The target was a SnoaL-like domain-containing protein from Actinomycetes, and the sequence used may be just one domain of it. The site lay mainly along a target strand and a stretch near the C-terminus where a helix runs into a loop. The binder was a nanobody, and both chains are numbered sequentially, with no antibody numbering scheme.

Target sequence: MAELLGTTSAAVNSMLQRARAQLSELTTSADDVLEPDDPCRRDLLDRYVAAFENADLTTLMHLLTDDAVCELPPDPAPLVGREAIVRFMATECPAFGTCSMDRVSYQGMPAFATYLRAEDGTEHAYSVEALKVTKSGISRIVSHQNPALFDELGLPRVR

Starting nanobody: DVQLVESGGGLVQPGGSLRLSCAASGRTFSDQNMGWFRQAPGKAREFVVAISKGGLTIDAVSLEGRFTISRDNAKNTVYLQINSLRPEDTAVYYCASQPPRPGKNDIKDMENAYWGQGTLVTVSS

A model of the two together, with the target as the first chain:
């Protein structure tokens, strides 16, 4: 279990500081949005799912662009910057490290349908996340934390 | 009831592309989840790709994004675009239609779906 995220704030901050140091050594530029058929896009999305499902903060810092934005409708205040996003994931997101994510496409954008895993082995609909992917990484996440949306998307609420 | 007629199958070379069509008649098309499945010789029918009435699309991860579903509600038609064809893609491809059941749908399963008769795709050099 990702109880490491719940042990102390100091442990989470230390992990984020190590991830920040690694990312500051990378040379990245946001030149182009990746085309839907680009194999690098699918690879980047596969790595994102693995990192999120395994609570791998270091990899998540590498996958997000420096200026990435995460929106959580209907909340009007977005999370700005990859550090803020990863800190939110580590401290506020119940799905981080304890979820199953299905890769989907939503309104032509790459997306994930996220289920929370319960102790009895069942999985419960939690959110749908749409992503903007560029050659330098994920630049935007819009998370719809609304289980009722799964009915419209043809996905089960419990599985 | 819903009737589904697939078309567009045939013989193609490896590396090629093919577009399959599925014309639907009967029930209101726009409120149906639609999917494509395939059955290779000697194998169980497997999920390929689906599109919900709400526009969410899901594909089988093992197919590496080479299969794309789309729908045209005005023409009551769903399409399957197959790119980078490989010999292992040889199969009968089936169109499926499933009415929404809130809370219980799984468009990757298409339980209690209506099925077409299939169209054969053969990938051979």
């Amino acid at each position: 279990m990702a109880e490491l995220l719940g042990t102390t704030s100091a442990a989470v901050n230390s992990m984020l500081q190590r991830a920040r140091a690694q990312l500051s050594e990378l040379t990245t530029s946001a030149d182009d949005v990746l085309e839907p058929d680009d194999p690098c896009r699918r690879d980047l999305l596969d790595r994102y799912v693995a990192a999120f499902e395994n609570a791998d903060l270091t990899t998540l810092m590498h996958l997000l662009t420096d200026d990435a934005v995460c929106e959580l409708p209907p909340d009007p205040a977005p999370l700005v910057g990859r550090e803020a996003i990863v800190r939110f994931m580590a401290t506020e997101c119940p799905a981080f490290g304890t979820c199953s994510m299905d890769r989907v496409s939503y309104q032509g954008m790459p997306a994930f349908a996220t289920y929370l895993r319960a102790e009895d082995g069942t999985e419960h609909a939690y959110s749908v996340e749409a992503l903007k992917v560029t050659k330098s990484g994920i630049s935007r996440i819009v998370s719809h934390q609304n289980p009722a949306l799964f009915d419209e998307l043809g996905l089960p609420r419990v599985r | 009831d819903v009737q589904l007629v697939e078309s567009g199958g045939g013989l193609v070379q490896p590396g090629g592309s093919l577009r399959l069509s599925c014309a639907a008649s009967g029930r209101t098309f726009s409120d149906q989840n639609m999917g494509w499945f395939r059955q290779a010789p000697g194998k169980a029918r497997e999920f390929v790709v689906a599109i919900s009435k709400g526009g969410l699309t899901i594909d089988a991860v093992s197919l590496e994004g080479r299969f794309t579903i789309s729908r045209d509600n005005a023409k009551n038609t769903v399409y399957l675009q197959i790119n980078s064809l490989r010999p292992e893609d040889t199969a009968v491809y089936y169109c499926a239609s499933q009415p929404p059941r809130p809370g219980k749908n799984d468009i990757k399963d298409m339980e209690n779906a209506y099925w077409g008769q299939g169209t054969l795709v053969t990938v051979s050099s």

Nothing here was measured: the structures and the effects on binding are a prediction model's presumably reasonable guesses.

At the start, the nanobody's CDR2 lay against the target's Val104, Ser105 and Leu153 and formed a salt bridge with its Arg42. CDR3 met the target's Asp151, Gly154 and Pro156, while the binder's Lys108 paired with the target's Asp102 and sat near the like-charged Arg159. Each candidate was made from, and compared with, the reference, meaning the best design so far.

## Candidate 1: P99E

P99E, in CDR3, was predicted to be advantageous. Neither proline nor glutamate made a lasting contact with the target, so the interface did not explain the gain. Removing proline frees the backbone, which may have helped the loop settle. This candidate became the reference.

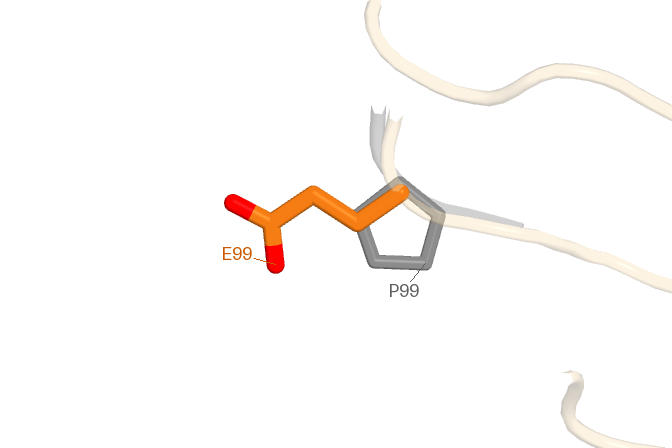
P99E with the old binder overlaid, the old side chain gray and the new one orange; target residues, blue in these close-ups, are too distant to appear. These views use one predicted model apiece and draw its polar contacts as dashes; the text goes by what most predictions agree on, which may be fewer bonds.

## Candidate 2: L56V

With L56V, in CDR2, the nanobody was more likely to bind, by the model. In the reference, Leu56 rested against the target's Leu16, Tyr106 and Leu153. Valine kept the latter two and exchanged Leu16 for Val104. A shorter, beta-branched side chain plausibly fitted this hydrophobic patch more snugly, close to the target strand. The edit was carried forward alongside P99E.

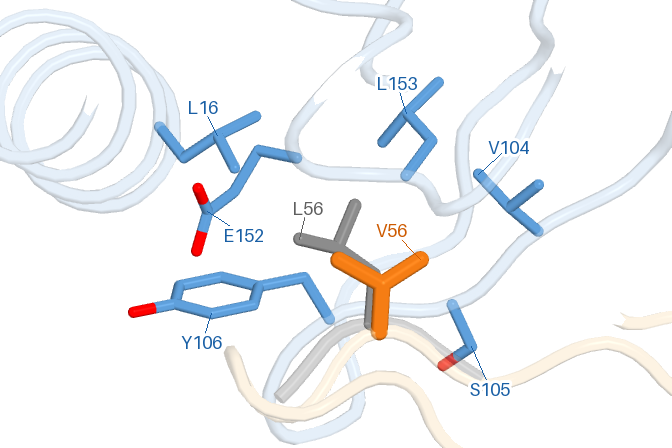
L56V among the target's Leu16, Val104, Tyr106 and Leu153.

## Candidate 3: D106N

The CDR3 edit D106N ranked far lower. The binder's Asp106 had leaned on the target's Pro156, and with asparagine the model could no longer place the nanobody reliably. The two side chains are nearly the same shape, so the negative charge may have mattered, although Asp106 had shown no salt bridge to the target. Aspartate stayed.

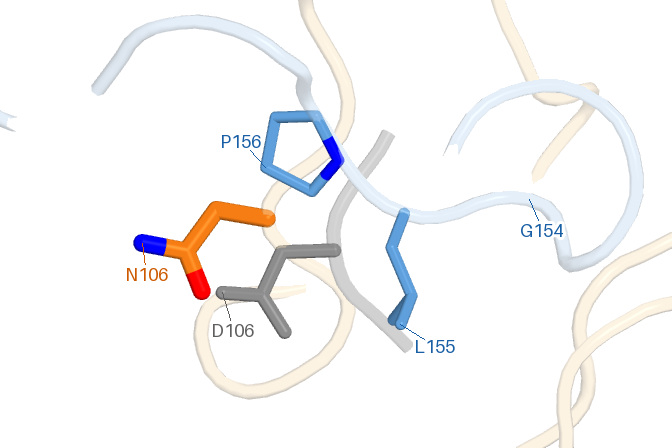
D106N beside the target's Gly154, Leu155 and Pro156.

## Candidate 4: T57W

T57W, in CDR2, was predicted to be severely damaging. The binder's Thr57 had formed a main-chain hydrogen bond with the target's Ser105, whereas the tryptophan version had no dependable binding geometry. Tryptophan offers the same backbone groups, so its bulk, or the loss of threonine's preference for an extended chain, may have upset the pairing. The edit was dropped.

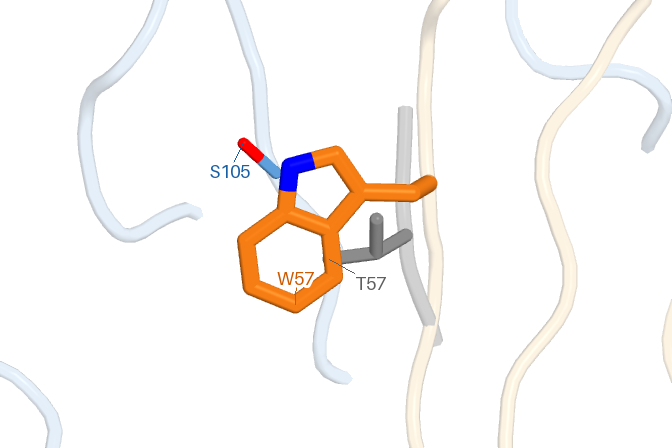
T57W next to the target's Ser105.

## Candidate 5: P102Y

The candidate carrying P102Y, in CDR3, ranked lower. The binder's Pro102 had sat against the target's Asp151; tyrosine found no stable partner, and the nanobody shifted.

The binder's Asn33 and Ser52 gained hydrogen bonds to the backbones of the target's Gly154 and Leu153, respectively, and Ser52 also came against Gly154. However, the binder's Val56 left Tyr106, its Ile58 left Leu155, and its Gly103 lost a hydrogen bond to Asp151. Proline's rigid ring probably held the loop in a shape that supported these contacts, and it was retained.

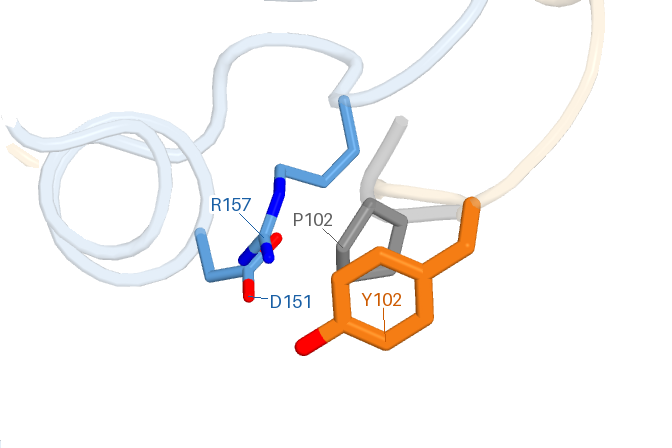
P102Y near the target's Asp151 and Arg157, with the old binder overlaid.

## Candidate 6: P102R and I107S

Together, P102R and I107S made the nanobody much less likely to bind, by the model. Besides Pro102, this pair replaced the binder's Ile107, which had covered the target's Gly154 and hydrogen-bonded to it, backbone to backbone. No convincing complex emerged. Arginine might have been expected to suit the target's Asp151, but the loop lost a rigid residue and a hydrophobic one at once. Neither edit could be blamed alone, and neither was kept.

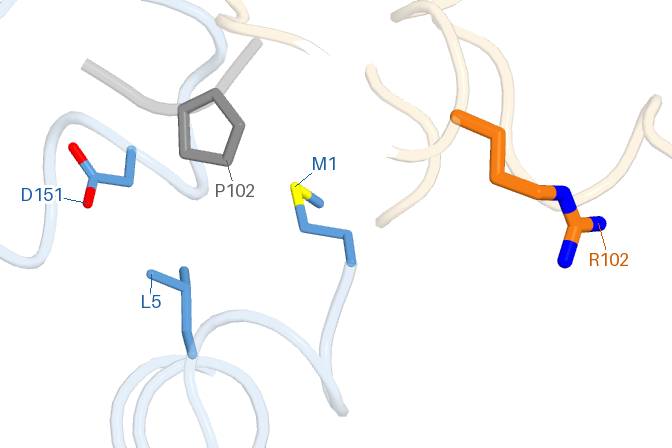
P102R in overlay, with the target's Met1, Leu5 and Asp151.

## Candidate 7: D59Y

D59Y, in CDR2, ranked far below the reference. The binder's Asp59 had formed the salt bridge with the target's Arg42, and with tyrosine the nanobody's placement became uncertain. A large neutral ring cannot replace that charge pairing, which was the likely cause. The reference was unchanged.

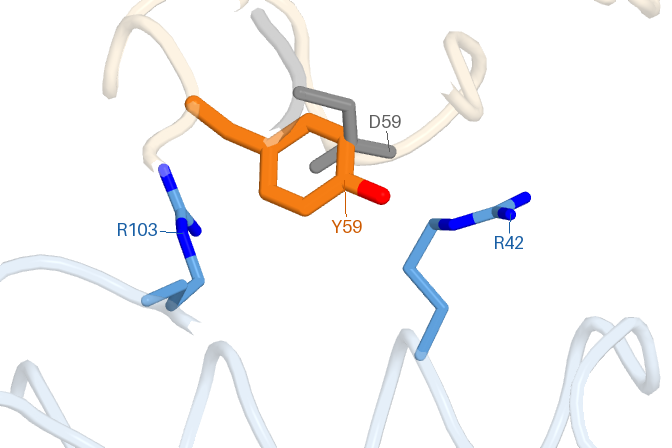
D59Y near the target's Arg42 and Arg103.

## Candidate 8: D106V

The model judged D106V highly damaging. A hydrophobic side chain might seem a natural neighbour for the target's Pro156, yet valine, like asparagine, left no trustworthy complex. Both removed the carboxylate, suggesting that the binder's Asp106 did more than fill space. It may have shaped CDR3 or complemented the arginines in the target's loop. Aspartate again stayed.

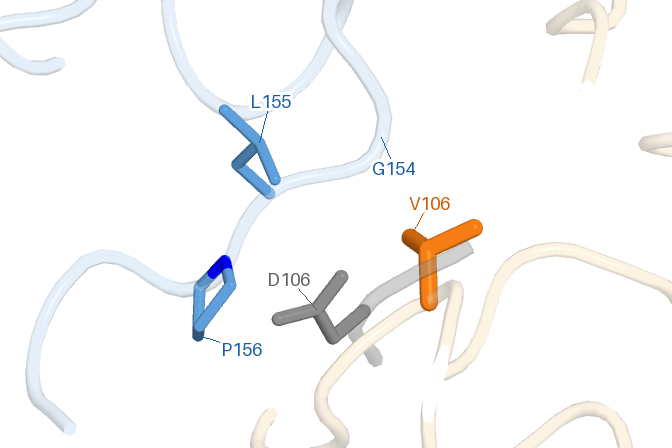
D106V in overlay, beside the target's Gly154, Leu155 and Pro156.

## Candidate 9: I107L

With I107L, the design was less likely to bind, by the model. Leucine preserved both the packing and the backbone hydrogen bond with the target's Gly154, and the binder's Asn105 gained contact with that glycine too.

The losses lay elsewhere. The binder's Ile58 came away from Leu155, its Pro102 from Asp151, and its Gly103 lost a main-chain hydrogen bond with the target's Arg157. Leucine branches one carbon farther out than isoleucine, and that difference may have nudged the surrounding interface. The edit was set aside.

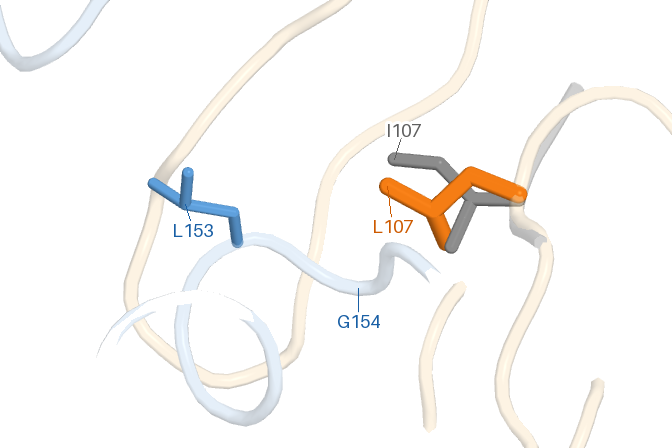
I107L against the target's Leu153 and Gly154.

## Candidate 10: P102F and G103R

The pair P102F and G103R ranked much lower. In the reference, the binder's Pro102 touched the target's Asp151, while Gly103 used its backbone to hydrogen-bond with both Asp151 and Arg157. The edited nanobody had no well-defined position. Proline and glycine often allow tight turns, and two large side chains may have disrupted this one, though their effects could not be separated. Both were discarded.

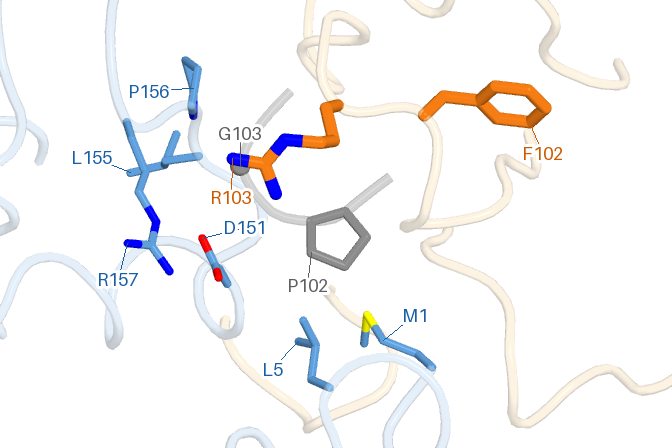
P102F and G103R in overlay, near the target's Asp151, Leu155, Pro156 and Arg157.

## Candidate 11: I107Y

I107Y was predicted to be very damaging. Isoleucine's close approach to the target's Gly154 gave way to a complex the model could not settle on. Because glycine has no side chain, its partner lies almost directly on the backbone, and an aromatic ring may have been too large to allow the hydrogen bond there. The reference stood.

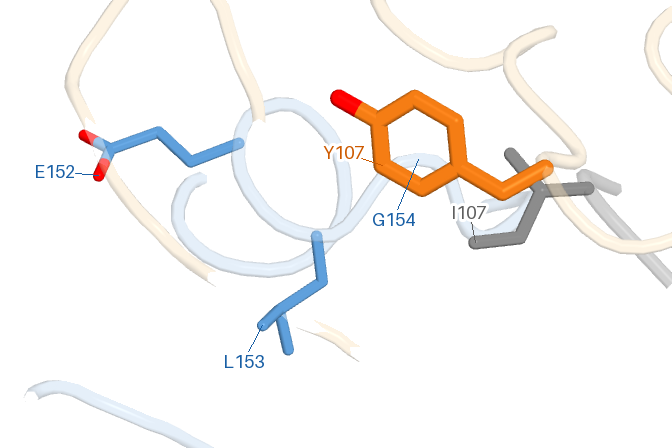
I107Y beside the target's Glu152, Leu153 and Gly154.

## Candidate 12: P102H and G103A

By the model, P102H with G103A was far less likely to bind. The contacts that this CDR3 turn had made with the target's Asp151 and Arg157 could no longer be assigned, as the whole arrangement was uncertain. Even alanine restricts the backbone angles open to glycine, but the loss of proline could also have been responsible. Neither edit went forward.

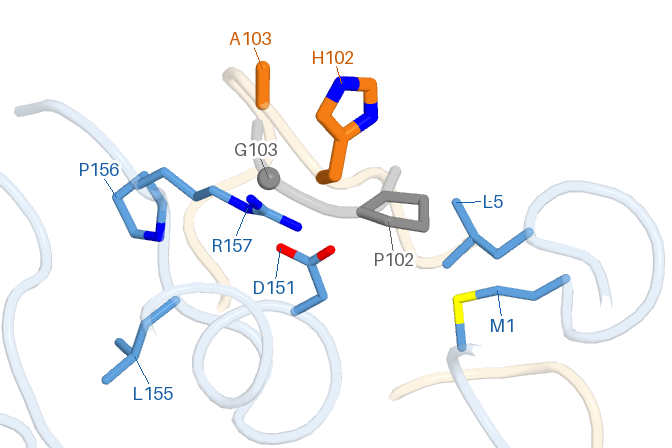
P102H and G103A in overlay, near the target's Asp151, Leu155, Pro156 and Arg157.

## Candidate 13: G55S

G55S, in CDR2, ranked below the reference. The binder's Gly55 had only grazed the target's Ser105 and Tyr106, and serine brushed Ser105 alone. The binder's Ser52 gained a hydrogen bond to the backbone of Leu153, but its Ile58 and Pro102 lost their packing on Leu155 and Asp151. With so little direct contact at this position, a change in loop shape seemed the likelier explanation. Glycine was kept.

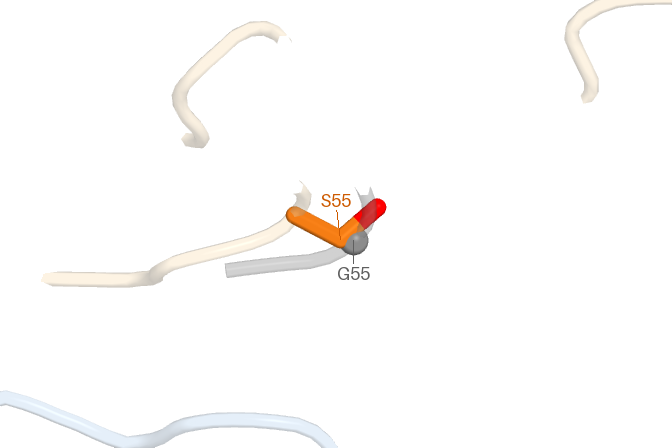
G55S, with no target residue near enough to be drawn.

## Candidate 14: I58E and D59N

Combining I58E with D59N was predicted to be strongly damaging. The binder's Ile58 had nestled against the target's Val104 and Leu155, next to the salt bridge from Asp59 to Arg42. Afterwards, no reliable docking remained. One edit put a charge at a hydrophobic contact and the other neutralized the bridge, so either could have done the harm. The reference kept both original residues.

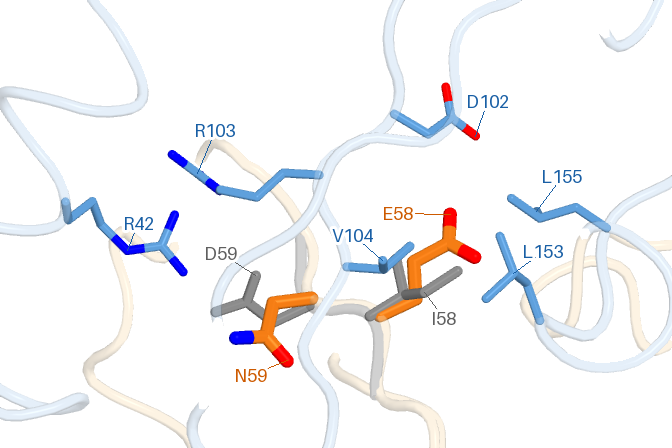
I58E and D59N in overlay, with the target's Arg42, Val104, Leu153 and Leu155.

## Candidate 15: D59K

D59K ranked far lower. It put a positive charge where aspartate had paired with the target's Arg42, and the model found no credible placement. Repulsion may have contributed, but neutral tyrosine had also fared badly, so the shared explanation was probably loss of the salt bridge. The edit was not adopted.

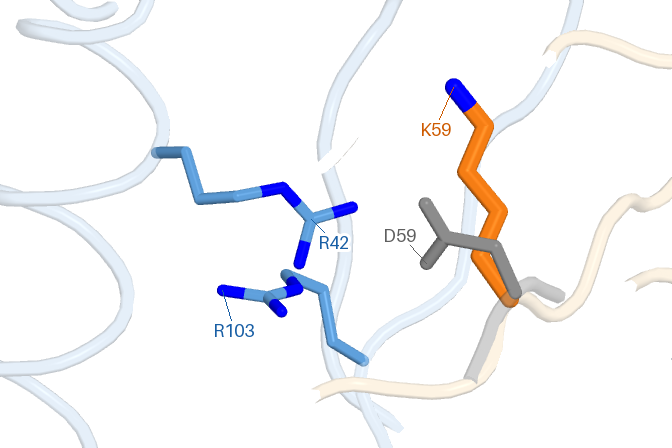
D59K in overlay, near the target's Arg42 and Arg103.

## Candidate 16: N33H and I107V

N33H and I107V together made the nanobody more likely to bind, by the model. In CDR1, Asn33 had lacked a persistent target contact, whereas histidine lay against the target's Gly154. Val107 kept isoleucine's packing and backbone hydrogen bond with that glycine, and the binder's Asn105 joined them there.

Valine retains the beta-branching that leucine and tyrosine lack, and histidine's flat ring may suit an exposed stretch of backbone. The gain could not be credited to either edit alone. This candidate became the reference.

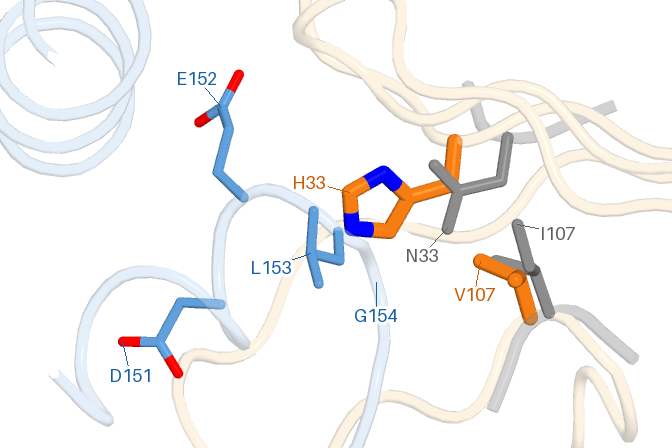
N33H and I107V around the target's Asp151, Glu152, Leu153 and Gly154.

## What the predictions favored

The best design overall carried N33H, L56V, P99E and I107V. It ranked far higher than the starting nanobody, and the model was moderately confident of its interface.

Final nanobody: DVQLVESGGGLVQPGGSLRLSCAASGRTFSDQHMGWFRQAPGKAREFVVAISKGGVTIDAVSLEGRFTISRDNAKNTVYLQINSLRPEDTAVYYCASQEPRPGKNDVKDMENAYWGQGTLVTVSS

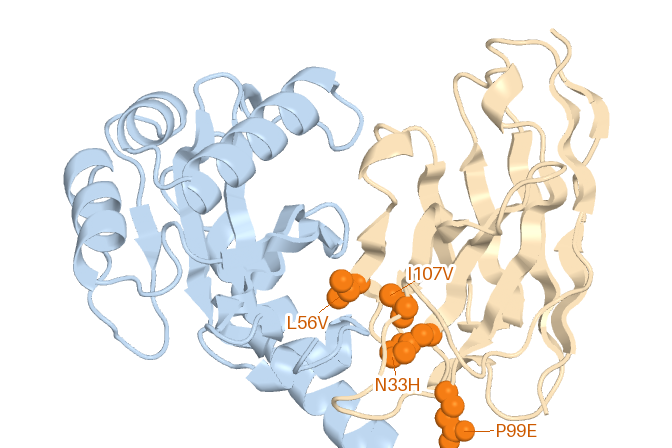
The final complex, with the target pale blue, the binder pale orange and the side chains that differ from the start as orange spheres.

Along the target's strand, the predictions favored compact hydrophobic side chains: the binder's Val56 on Val104, Tyr106 and Leu153, and its Ile58 on Val104 and Leu155. Between them, Thr57 paired with the backbone of the target's Ser105, and just beyond, the acidic Asp59 met Arg42. The binder's Lys108 kept its salt bridge to Asp102 but was never varied.

At the target's C-terminal loop, the model preferred a beta-branched hydrophobic residue at binder position 107, with His33 beside it on Gly154 in the best design. It also favored keeping the binder's Asp106 against Pro156 and the Pro102–Gly103 turn against Asp151 and Arg157. Away from close contact, it preferred glutamate to proline at binder position 99 and glycine to serine at 55.

The changes to avoid, by these predictions, were removing the negative charge at binder position 59 or 106, replacing Pro102, and putting large aromatic rings at 57 or 107, where the two backbones met.